# Mutational analysis of a minibinder against a Burkholderiales SCO family protein

Target, an SCO family protein from Burkholderiales: MPDLHLVRSDGSRTAFPQALDDGRPVALNFIYTSCTAICPVLSHSFAEFQRRLGPDRERVHMVSISIDPEQDTPRRLAEYAAHFEPGPQWEFYTGSAEASASLQRAFQAWFGGKMHHRPVTFLRAAPGQPWVRLEGFITPDELLVEYRRLVVPR

Starting minibinder, 67 residues: SKEALMKILLLLIEAYKNSKDNPEEHEYLKQEIKKFVEKYRNELVEAAGGEIEIEFLDGDILRARKV

Co-folded model of the target and the binder:
Amino acid sequence: MPDLHLVRSDGSRTAFPQALDDGRPVALNFIYTSCTAICPVLSHSFAEFQRRLGPDRERVHMVSISIDPEQDTPRRLAEYAAHFEPGPQWEFYTGSAEASASLQRAFQAWFGGKMHHRPVTFLRAAPGQPWVRLEGFITPDELLVEYRRLVVPR
Amino acid sequence: SKEALMKILLLLIEAYKNSKDNPEEHEYLKQEIKKFVEKYRNELVEAAGGEIEIEFLDGDILRARKV
């Protein structure tokens, strides 16, 4: 995977994939802020996952990456994120069109454009481990089961 | 919980309504609602008080009762 730079919703520039490699397991999805159909359901699932983890949510690095960087400024992304009350472990990223395209290719998450976006969720147990791809609208309970399967018996 | 599943169903229905101008997404969401109701039929029917009836914008109707 080529080295990329993303922009966090607070405006800070971050190196990718280094932003993901803090030692924690990662839960990752793709969204865009003008998505009024699929993305609210995806983000609700992440929000409920966070809530159900309670204090243990700090043990997982949650990441939502915009697939529409031209529209999704850091400010718009922060406004979108606020609806879901994200904790500090849940970060939202935008970037350049090139960075977005590279990430979508790397994760095989390109569906023909943002209007064709489909729900997909990715889990990784630790840096260097394979990504688990979850297709469709995964419920918070299913996400917890899959997450715990990756990290237990840690 | 059956209440959490019902909330997700209601969000899927809202997403479906919001997708009416994107035919591919609209059909995808219709099918996802059908699959979700079948997968969690008993929990959703219990949360709804006995049965579920969803009328899609094309007039198709999904009805579900506890098995």
């Amino acid at each position: 995977m080529p080295d990329l730079h993303l922009v966090r919703s607070d405006g800070s520039r971050t190196a990718f994939p280094q932003a993901l490699d803090d030692g924690r397991p990662v839960a990752l999805n793709f969204i865009y802020t003008s998505c009024t159909a699929i993305c609210p359901v995806l983000s609700h699932s992440f929000a409920e996952f966070q809530r159900r983890l309670g204090p243990d949510r700090e043990r997982v690095h949650m990441v939502s990456i915009s697939i529409d960087p031209e529209q999704d400024t850091p400010r718009r992304l922060a406004e979108y994120a606020a609806h879901f009350e994200p904790g500090p472990q849940w970060e939202f990223y935008t970037g350049s069109a090139e960075a977005s395209a590279s990430l979508q290719r790397a994760f095989q998450a390109w569906f023909g454009g943002k209007m064709h976006h489909r729900p997909v969720t990715f889990l990784r147990a630790a840096p260097g481990q394979p990504w688990v791809r979850l297709e469709g609208f995964i419920t918070p309970d299913e996400l917890l089961v899959e997450y715990r399967r990756l990290v237990v018996p840690r | 919980s059956k209440e959490a599943l019902m909330k997700i169903l209601l969000l899927l229905i809202e997403a479906y309504k919001n997708s009416k101008d994107n035919p591919e997404e609209h059909e995808y969401l219709k099918q996802e609602i059908k699959k979700f109701v079948e997968k969690y039929r008993n929990e959703l029917v219990e949360a709804a008080g006995g049965e579920i009836e969803i009328e899609f914008l094309d007039g198709d109707i999904l009805r579900a009762r506890k098995v």

The site on the target combines helical residues (Ile38, Val41, His44, Pro140, Glu142) with loop segments at Thr36–Ala37, Lys114–Pro119 and Gly136–Thr139. The binder meets it with two helices and the loop between them. All structures and binding changes described here are computational predictions, not measurements. Each design is made from the running best and compared with it.

## 1. p.Leu11Phe and p.Ala15Leu

In binder helix 1, Leu11 packs against target His44 and Ala15 against target Ala37. Enlarging both is predicted to weaken binding greatly, and the starting design remains the running best. No reliable binding pose emerges. The added bulk may hold the helix away from the target, though either mutation could be responsible.

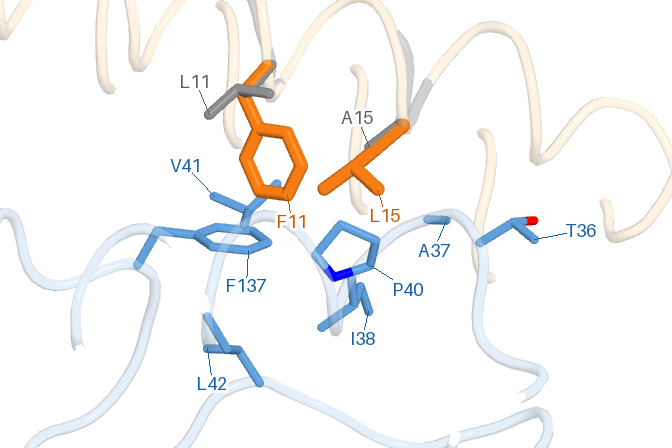
Mutations p.Leu11Phe and p.Ala15Leu are laid onto the starting pose near target Ala37, Ile38 and Val41, with old side chains gray, new ones orange and target residues blue. Dashes in these pictures mark polar contacts in a single prediction; the text goes by what most predictions agree on, which may be fewer bonds.

## 2. p.Glu25Gln and p.Leu29Ile

In binder helix 2, Glu25 rests on target Ile38 and Leu29 on target Phe137. Predicted affinity increases, and both mutations are carried forward.

Gln25 and Ile29 keep those contacts, and Gln25 adds a hydrogen bond to the backbone of target His117. Elsewhere, binder Asn18 gains target Ala37, while binder Tyr40 leaves target Thr139. Unlike a carboxylate, an amide can donate a hydrogen bond and is easy to bury beside a nonpolar residue. This may explain the gain, but the two mutations are not tested separately.

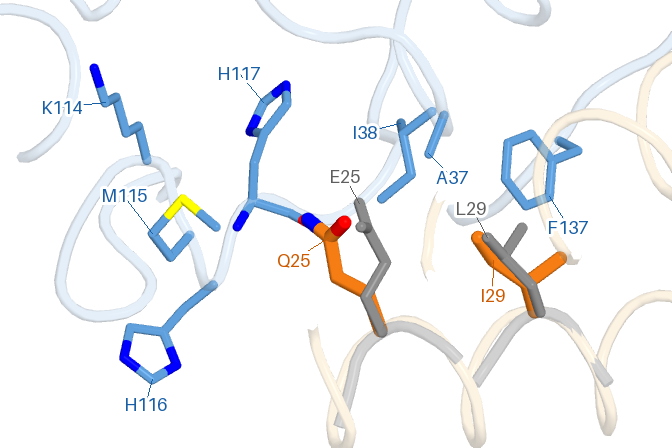
Mutations p.Glu25Gln and p.Leu29Ile are shown with target Ile38, His117 and Phe137.

## 3. p.Lys7Tyr

Binder Lys7, in helix 1, lies against target His44. With tyrosine in its place, predicted binding is essentially unchanged, and the mutation is not kept. Tyr7 also packs on His44, so an aromatic ring appears to offer no advantage over the lysine chain.

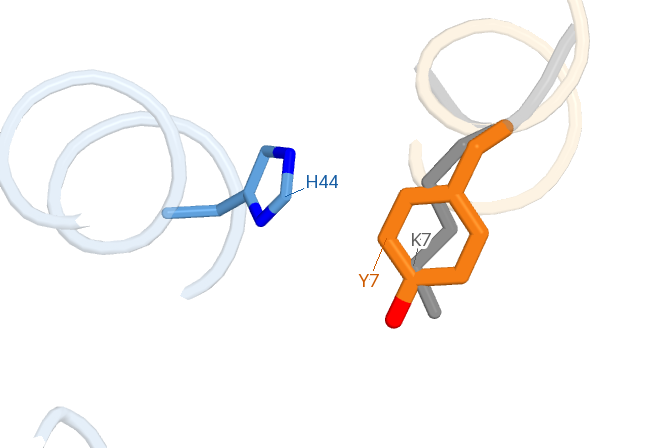
Mutation p.Lys7Tyr is shown beside target His44.

## 4. p.Lys7Met and p.Lys39Tyr

Two binder lysines are replaced: Lys7, on target His44, and Lys39 in helix 2, which forms a salt bridge with target Glu142. The design ranks far lower and is discarded. Its placement on the target is uncertain, leaving no contacts to interpret. The pair removes two positive charges, but the cause of the decline is unresolved.

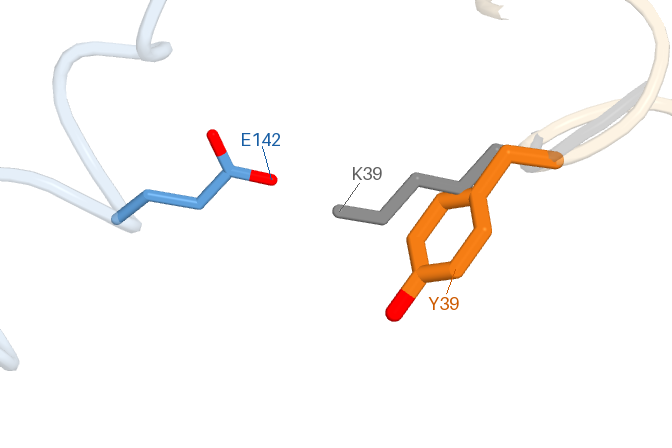
Mutation p.Lys39Tyr is laid onto the earlier design's pose next to target Glu142.

## 5. p.Lys7Ile

Binder Lys7, the neighbor of target His44, becomes a branched, nonpolar isoleucine. The design ranks about level with the running best, which is retained. Ile7 only grazes His44, suggesting that close packing from this position contributes little.

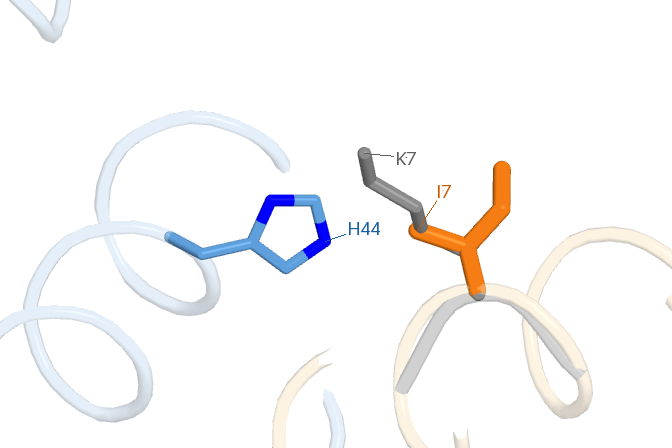
Mutation p.Lys7Ile is shown with target His44.

## 6. p.Leu12Trp

Binder Leu12, in helix 1, contacts the hydrophobic target residues Val41 and Phe137. Tryptophan here is predicted to bind worse, so leucine stays.

Trp12 reaches the same partners, but its surroundings shift. Binder Lys7 loses target His44 and binder Tyr28 loses Phe137, while binder Leu11 gains Val41 and binder Glu32 hydrogen-bonds to the Phe137 backbone. The indole probably needs more room than this patch allows.

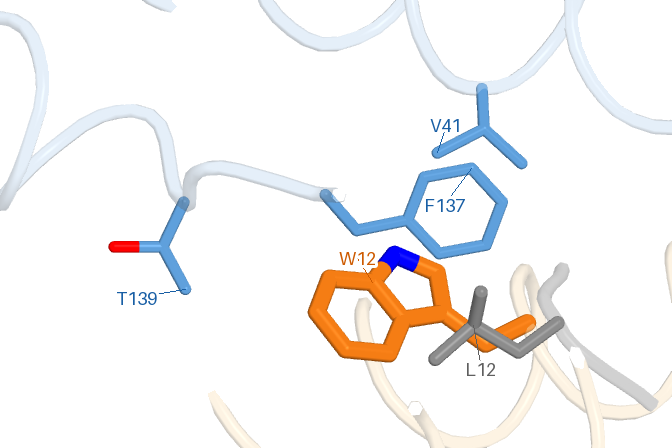
Mutation p.Leu12Trp is shown among target Val41, Phe137 and Thr139.

## 7. p.Leu12Arg and p.Asn18Pro

Both mutations fall in binder helix 1. Leu12 covers target Val41 and Phe137, while Asn18 packs on target Thr36 and Ala37 and hydrogen-bonds to the Thr36 backbone. Predicted affinity decreases sharply, and neither mutation is kept.

The model finds no dependable pose. Arginine would bring charge into a nonpolar patch, and proline would remove the hydrogen-bonding amide and could distort the helix. Either might account for the result.

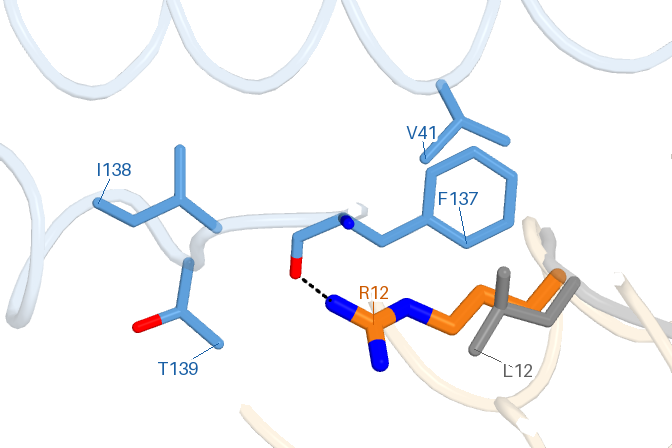
Mutation p.Leu12Arg is shown with target Val41, Phe137, Ile138 and Thr139.

## 8. p.Lys7His

Histidine replaces binder Lys7, which packs against target His44. This makes no appreciable difference to predicted binding, and the running best stands. His7 makes only a marginal contact with His44. Together with the tyrosine and isoleucine results, this points to a tolerant position.

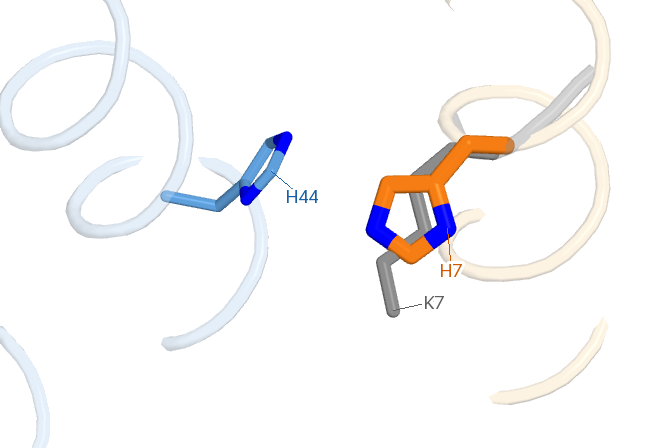
Mutation p.Lys7His is shown next to target His44.

## 9. p.Leu11Phe

Binder Leu11, which rests on target His44, now becomes phenylalanine without an accompanying mutation. The change is predicted to weaken binding and is dropped.

Phe11 still meets His44, but binder Lys7 loses that residue and binder Leu12 loses target Val41. The rigid ring seems to displace its neighbors, which may also have contributed to the outcome of design 1.

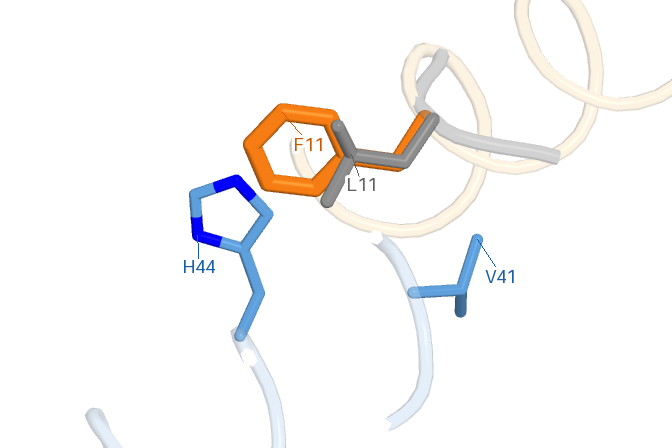
Mutation p.Leu11Phe is shown with target Val41 and His44.

## 10. p.Ile8Phe

In the running best, Ile8 of binder helix 1 touches target Thr139 and Pro140. The phenylalanine design is predicted to bind better and becomes the new running best.

Phe8 keeps both partners and extends to target Val41, His44, Phe137 and Ile138. Binder Tyr40 also gains packing against target Glu142. The ring appears to fill a largely nonpolar space between the target's Val41–His44 helix and its Phe137–Pro140 segment, which isoleucine only partly occupies.

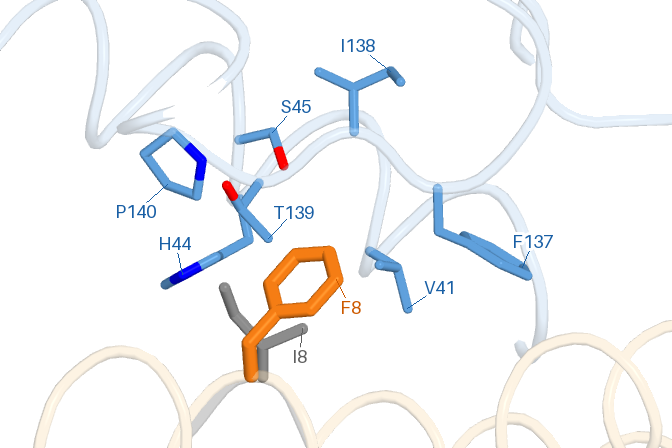
Mutation p.Ile8Phe is shown among target Val41, His44 and Phe137–Pro140.

## 11. p.Tyr28Thr

Tyr28, in binder helix 2, lies across target Arg118, Pro119 and Phe137. Shortening it to threonine leaves predicted affinity about the same, and tyrosine is retained.

Thr28 just brushes Pro119. Binder Phe8 loses target Ile138, while binder Glu32 gains a hydrogen bond to the Phe137 backbone. That bond may offset the lost packing, or the tyrosine may contribute less than its size suggests.

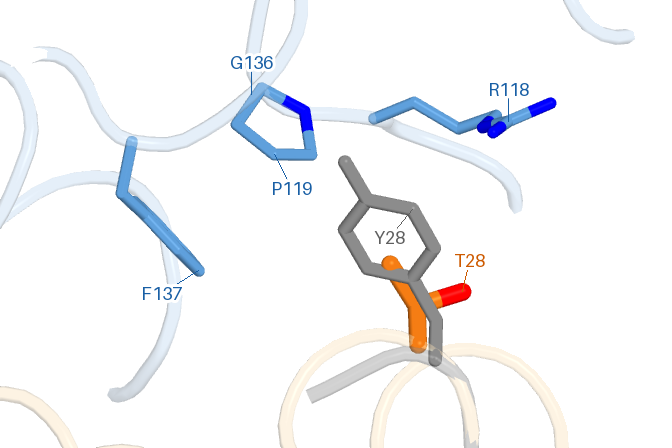
Mutation p.Tyr28Thr is shown with target Arg118, Pro119 and Phe137.

## 12. p.Ser19Phe and p.Asn22Leu

Binder Ser19, in helix 1, makes slight contact with target Ala37, and Asn22, in the following loop, hydrogen-bonds to the backbone of target Met115. The double mutant is predicted to bind much worse and is set aside.

Phe19 finds no consistent partner, and Leu22 packs on target Met115 and His116 but cannot form the side-chain hydrogen bond. Binder Asp21 gains Met115, and binder Gln25 leaves target Ile38 for His116 and a hydrogen bond to target Arg118. The salt bridge from binder Glu24 to Arg118 disappears, as does the contact of binder Asn18 with Ala37. This rearrangement probably costs more than the new contacts return.

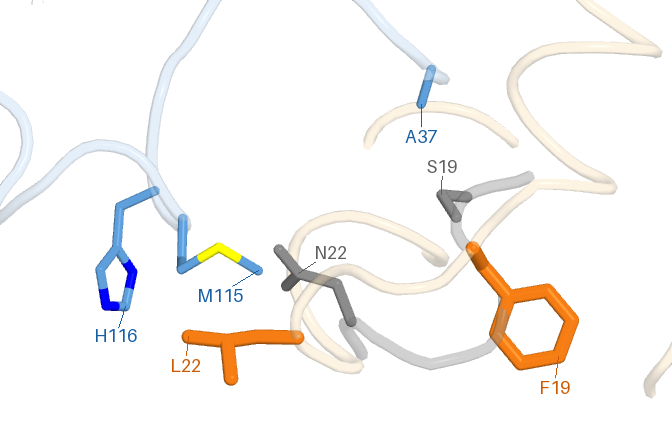
Mutations p.Asn22Leu and p.Ser19Phe are shown with target Ala37, Met115 and His116.

## 13. p.Ser19Ala

Binder Ser19, at the edge of target Ala37, loses its hydroxyl. The design ranks much like the running best and is not adopted. Ala19 is equally peripheral, and binder Tyr40 stops packing on target Glu142. Neither that packing nor the hydroxyl seems important.

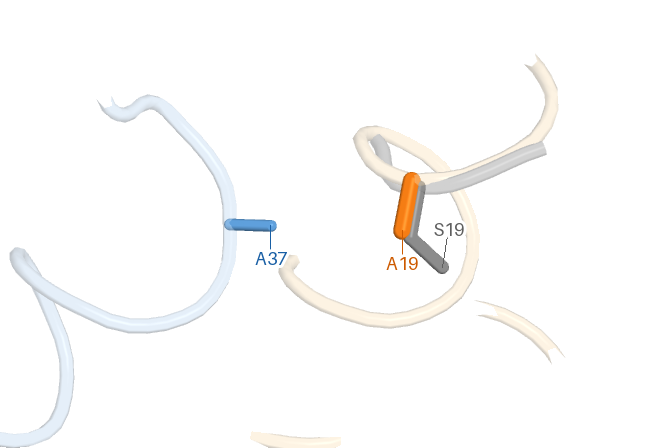
Mutation p.Ser19Ala is shown beside target Ala37.

## 14. p.Lys39His

Histidine replaces binder Lys39, the salt-bridge partner of target Glu142. Predicted affinity holds roughly steady, and lysine stays. His39 has no persistent target contact, so the bridge appears dispensable, as solvent-exposed ion pairs often are. Its loss alone is therefore unlikely to explain design 4.

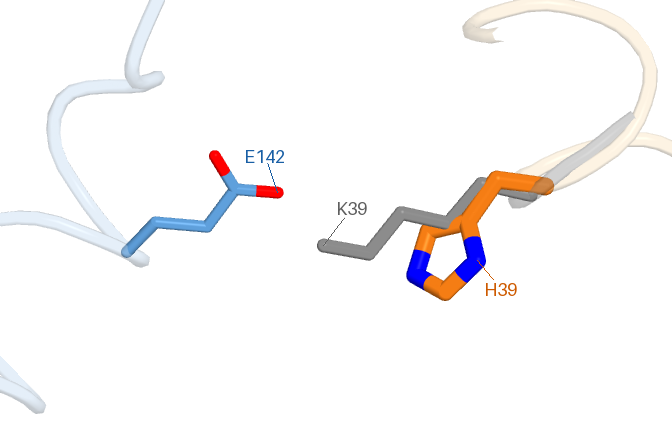
Mutation p.Lys39His is shown with target Glu142.

## 15. p.Gln25Trp and p.Ile29Trp

In the running best, binder Gln25 packs on target Ile38 and hydrogen-bonds to the backbones of target Met115 and His117. One turn along helix 2, Ile29 contacts target Phe137. With tryptophan at both positions, the design ranks far lower and is abandoned. No convincing complex is predicted, plausibly because the indoles crowd the interface and displace the glutamine's hydrogen bonds.

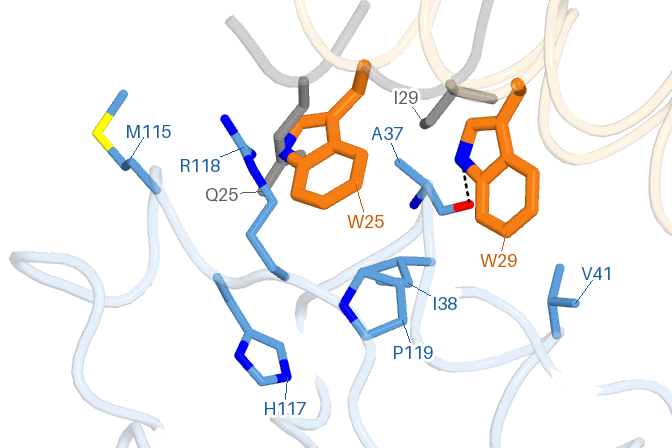
Mutations p.Gln25Trp and p.Ile29Trp are shown near target Ile38, Val41, Met115 and His117.

## 16. p.Phe8Gln and p.Gln25Glu

Binder Phe8 spans target Val41, His44 and Phe137–Pro140, while binder Gln25 contacts target Ile38 and the Met115 and His117 backbones. Together, these mutations are predicted to weaken binding, and the running best is unchanged.

Gln8 retains only target Thr139, and Glu25 touches Ile38 without the hydrogen bonds. Binder Tyr40 also loses its packing on target Glu142. The result agrees with designs 2 and 10, although it cannot be divided between the two positions.

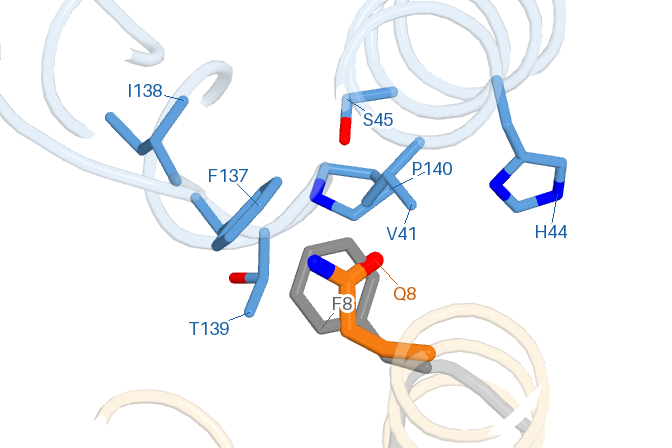
Mutation p.Phe8Gln is shown among target Val41, His44 and Phe137–Pro140.

## 17. p.Gln25Phe and p.Glu32Asp

In binder helix 2, Gln25 links target Ile38 with the Met115 and His117 backbones, and Glu32 lies on target Phe137. A large decrease in predicted affinity follows, and neither mutation is carried forward.

Phe25 packs on target Ile38, Met115, His116 and His117, Asp32 still touches Phe137, and binder Tyr40 loses its packing on target Glu142. The ring may cover backbone polar groups without satisfying them, and aspartate favors helices less than glutamate does. The contacts alone do not explain so large a decline.

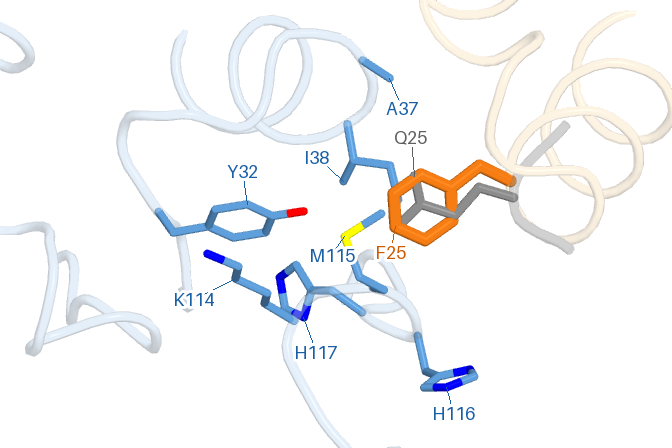
Mutation p.Gln25Phe is shown with target Ile38 and Lys114–His117.

## 18. p.Ser1Arg and p.Phe36Ala

The binder's N-terminal Ser1 lightly touches target Asp141, and Phe36 in helix 2 packs on target Thr139. The design ranks lower, so both original residues stay.

Arg1 remains marginal to Asp141 and forms no salt bridge. Ala36 has no stable target contact, and binder Phe8 loses target His44 and Pro140. Phe36 may help hold Phe8 in place, although its mutation is not tested alone.

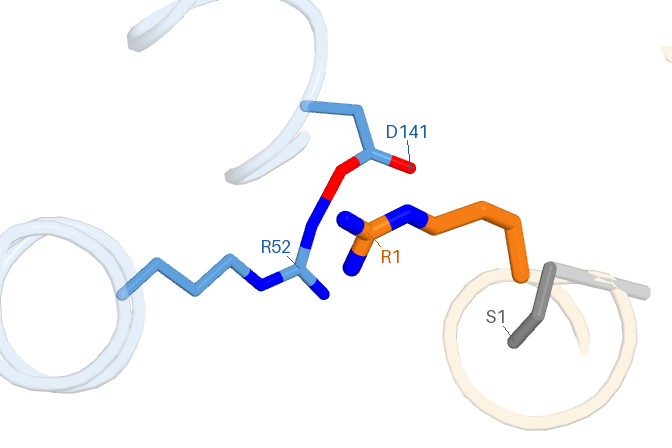
Mutation p.Ser1Arg is shown with target Arg52 and Asp141.

## Final design and requirements of the site

Design 10 is the overall best, carrying p.Ile8Phe, p.Glu25Gln and p.Leu29Ile. It is predicted to bind far better than the starting design, with a confidently modelled interface.

Final sequence: SKEALMKFLLLLIEAYKNSKDNPEQHEYIKQEIKKFVEKYRNELVEAAGGEIEIEFLDGDILRARKV

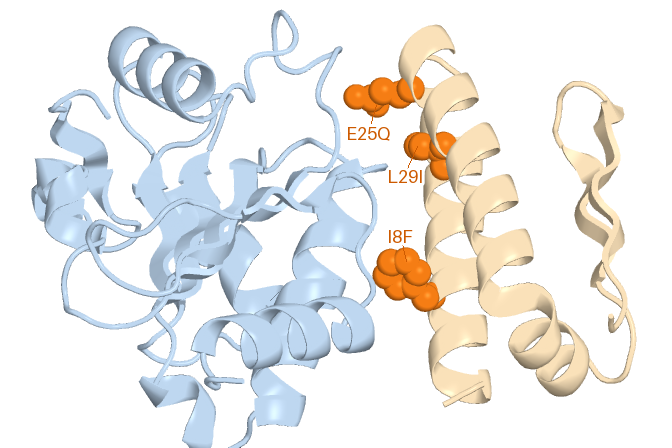
The final complex is shown with the target pale blue, the binder pale orange and the side chains that differ from the start as orange spheres.

The predictions favor a closely fitted hydrophobic center around target Val41, His44 and Phe137–Pro140. Phenylalanine at binder position 8 has the clearest support, while positions 11 and 12 prefer leucine to the larger aromatics tried. Paired mutations also support keeping Ala15, Ile29 and Phe36.

Along the target loops, the predictions favor polar side chains that hydrogen-bond to the backbone: binder Asn18 for target Thr36, Asn22 for Met115, and Gln25 for Met115 and His117. This evidence likewise comes from paired mutations. Binder positions 7, 19, 28 and 39 tolerate the single substitutions tried, without predicted benefit.

The predictions argue against extra bulk at binder positions 11 and 12 and, less directly, against polar or charged residues in the hydrophobic center and nonpolar replacements for the amides that bond to the target loops.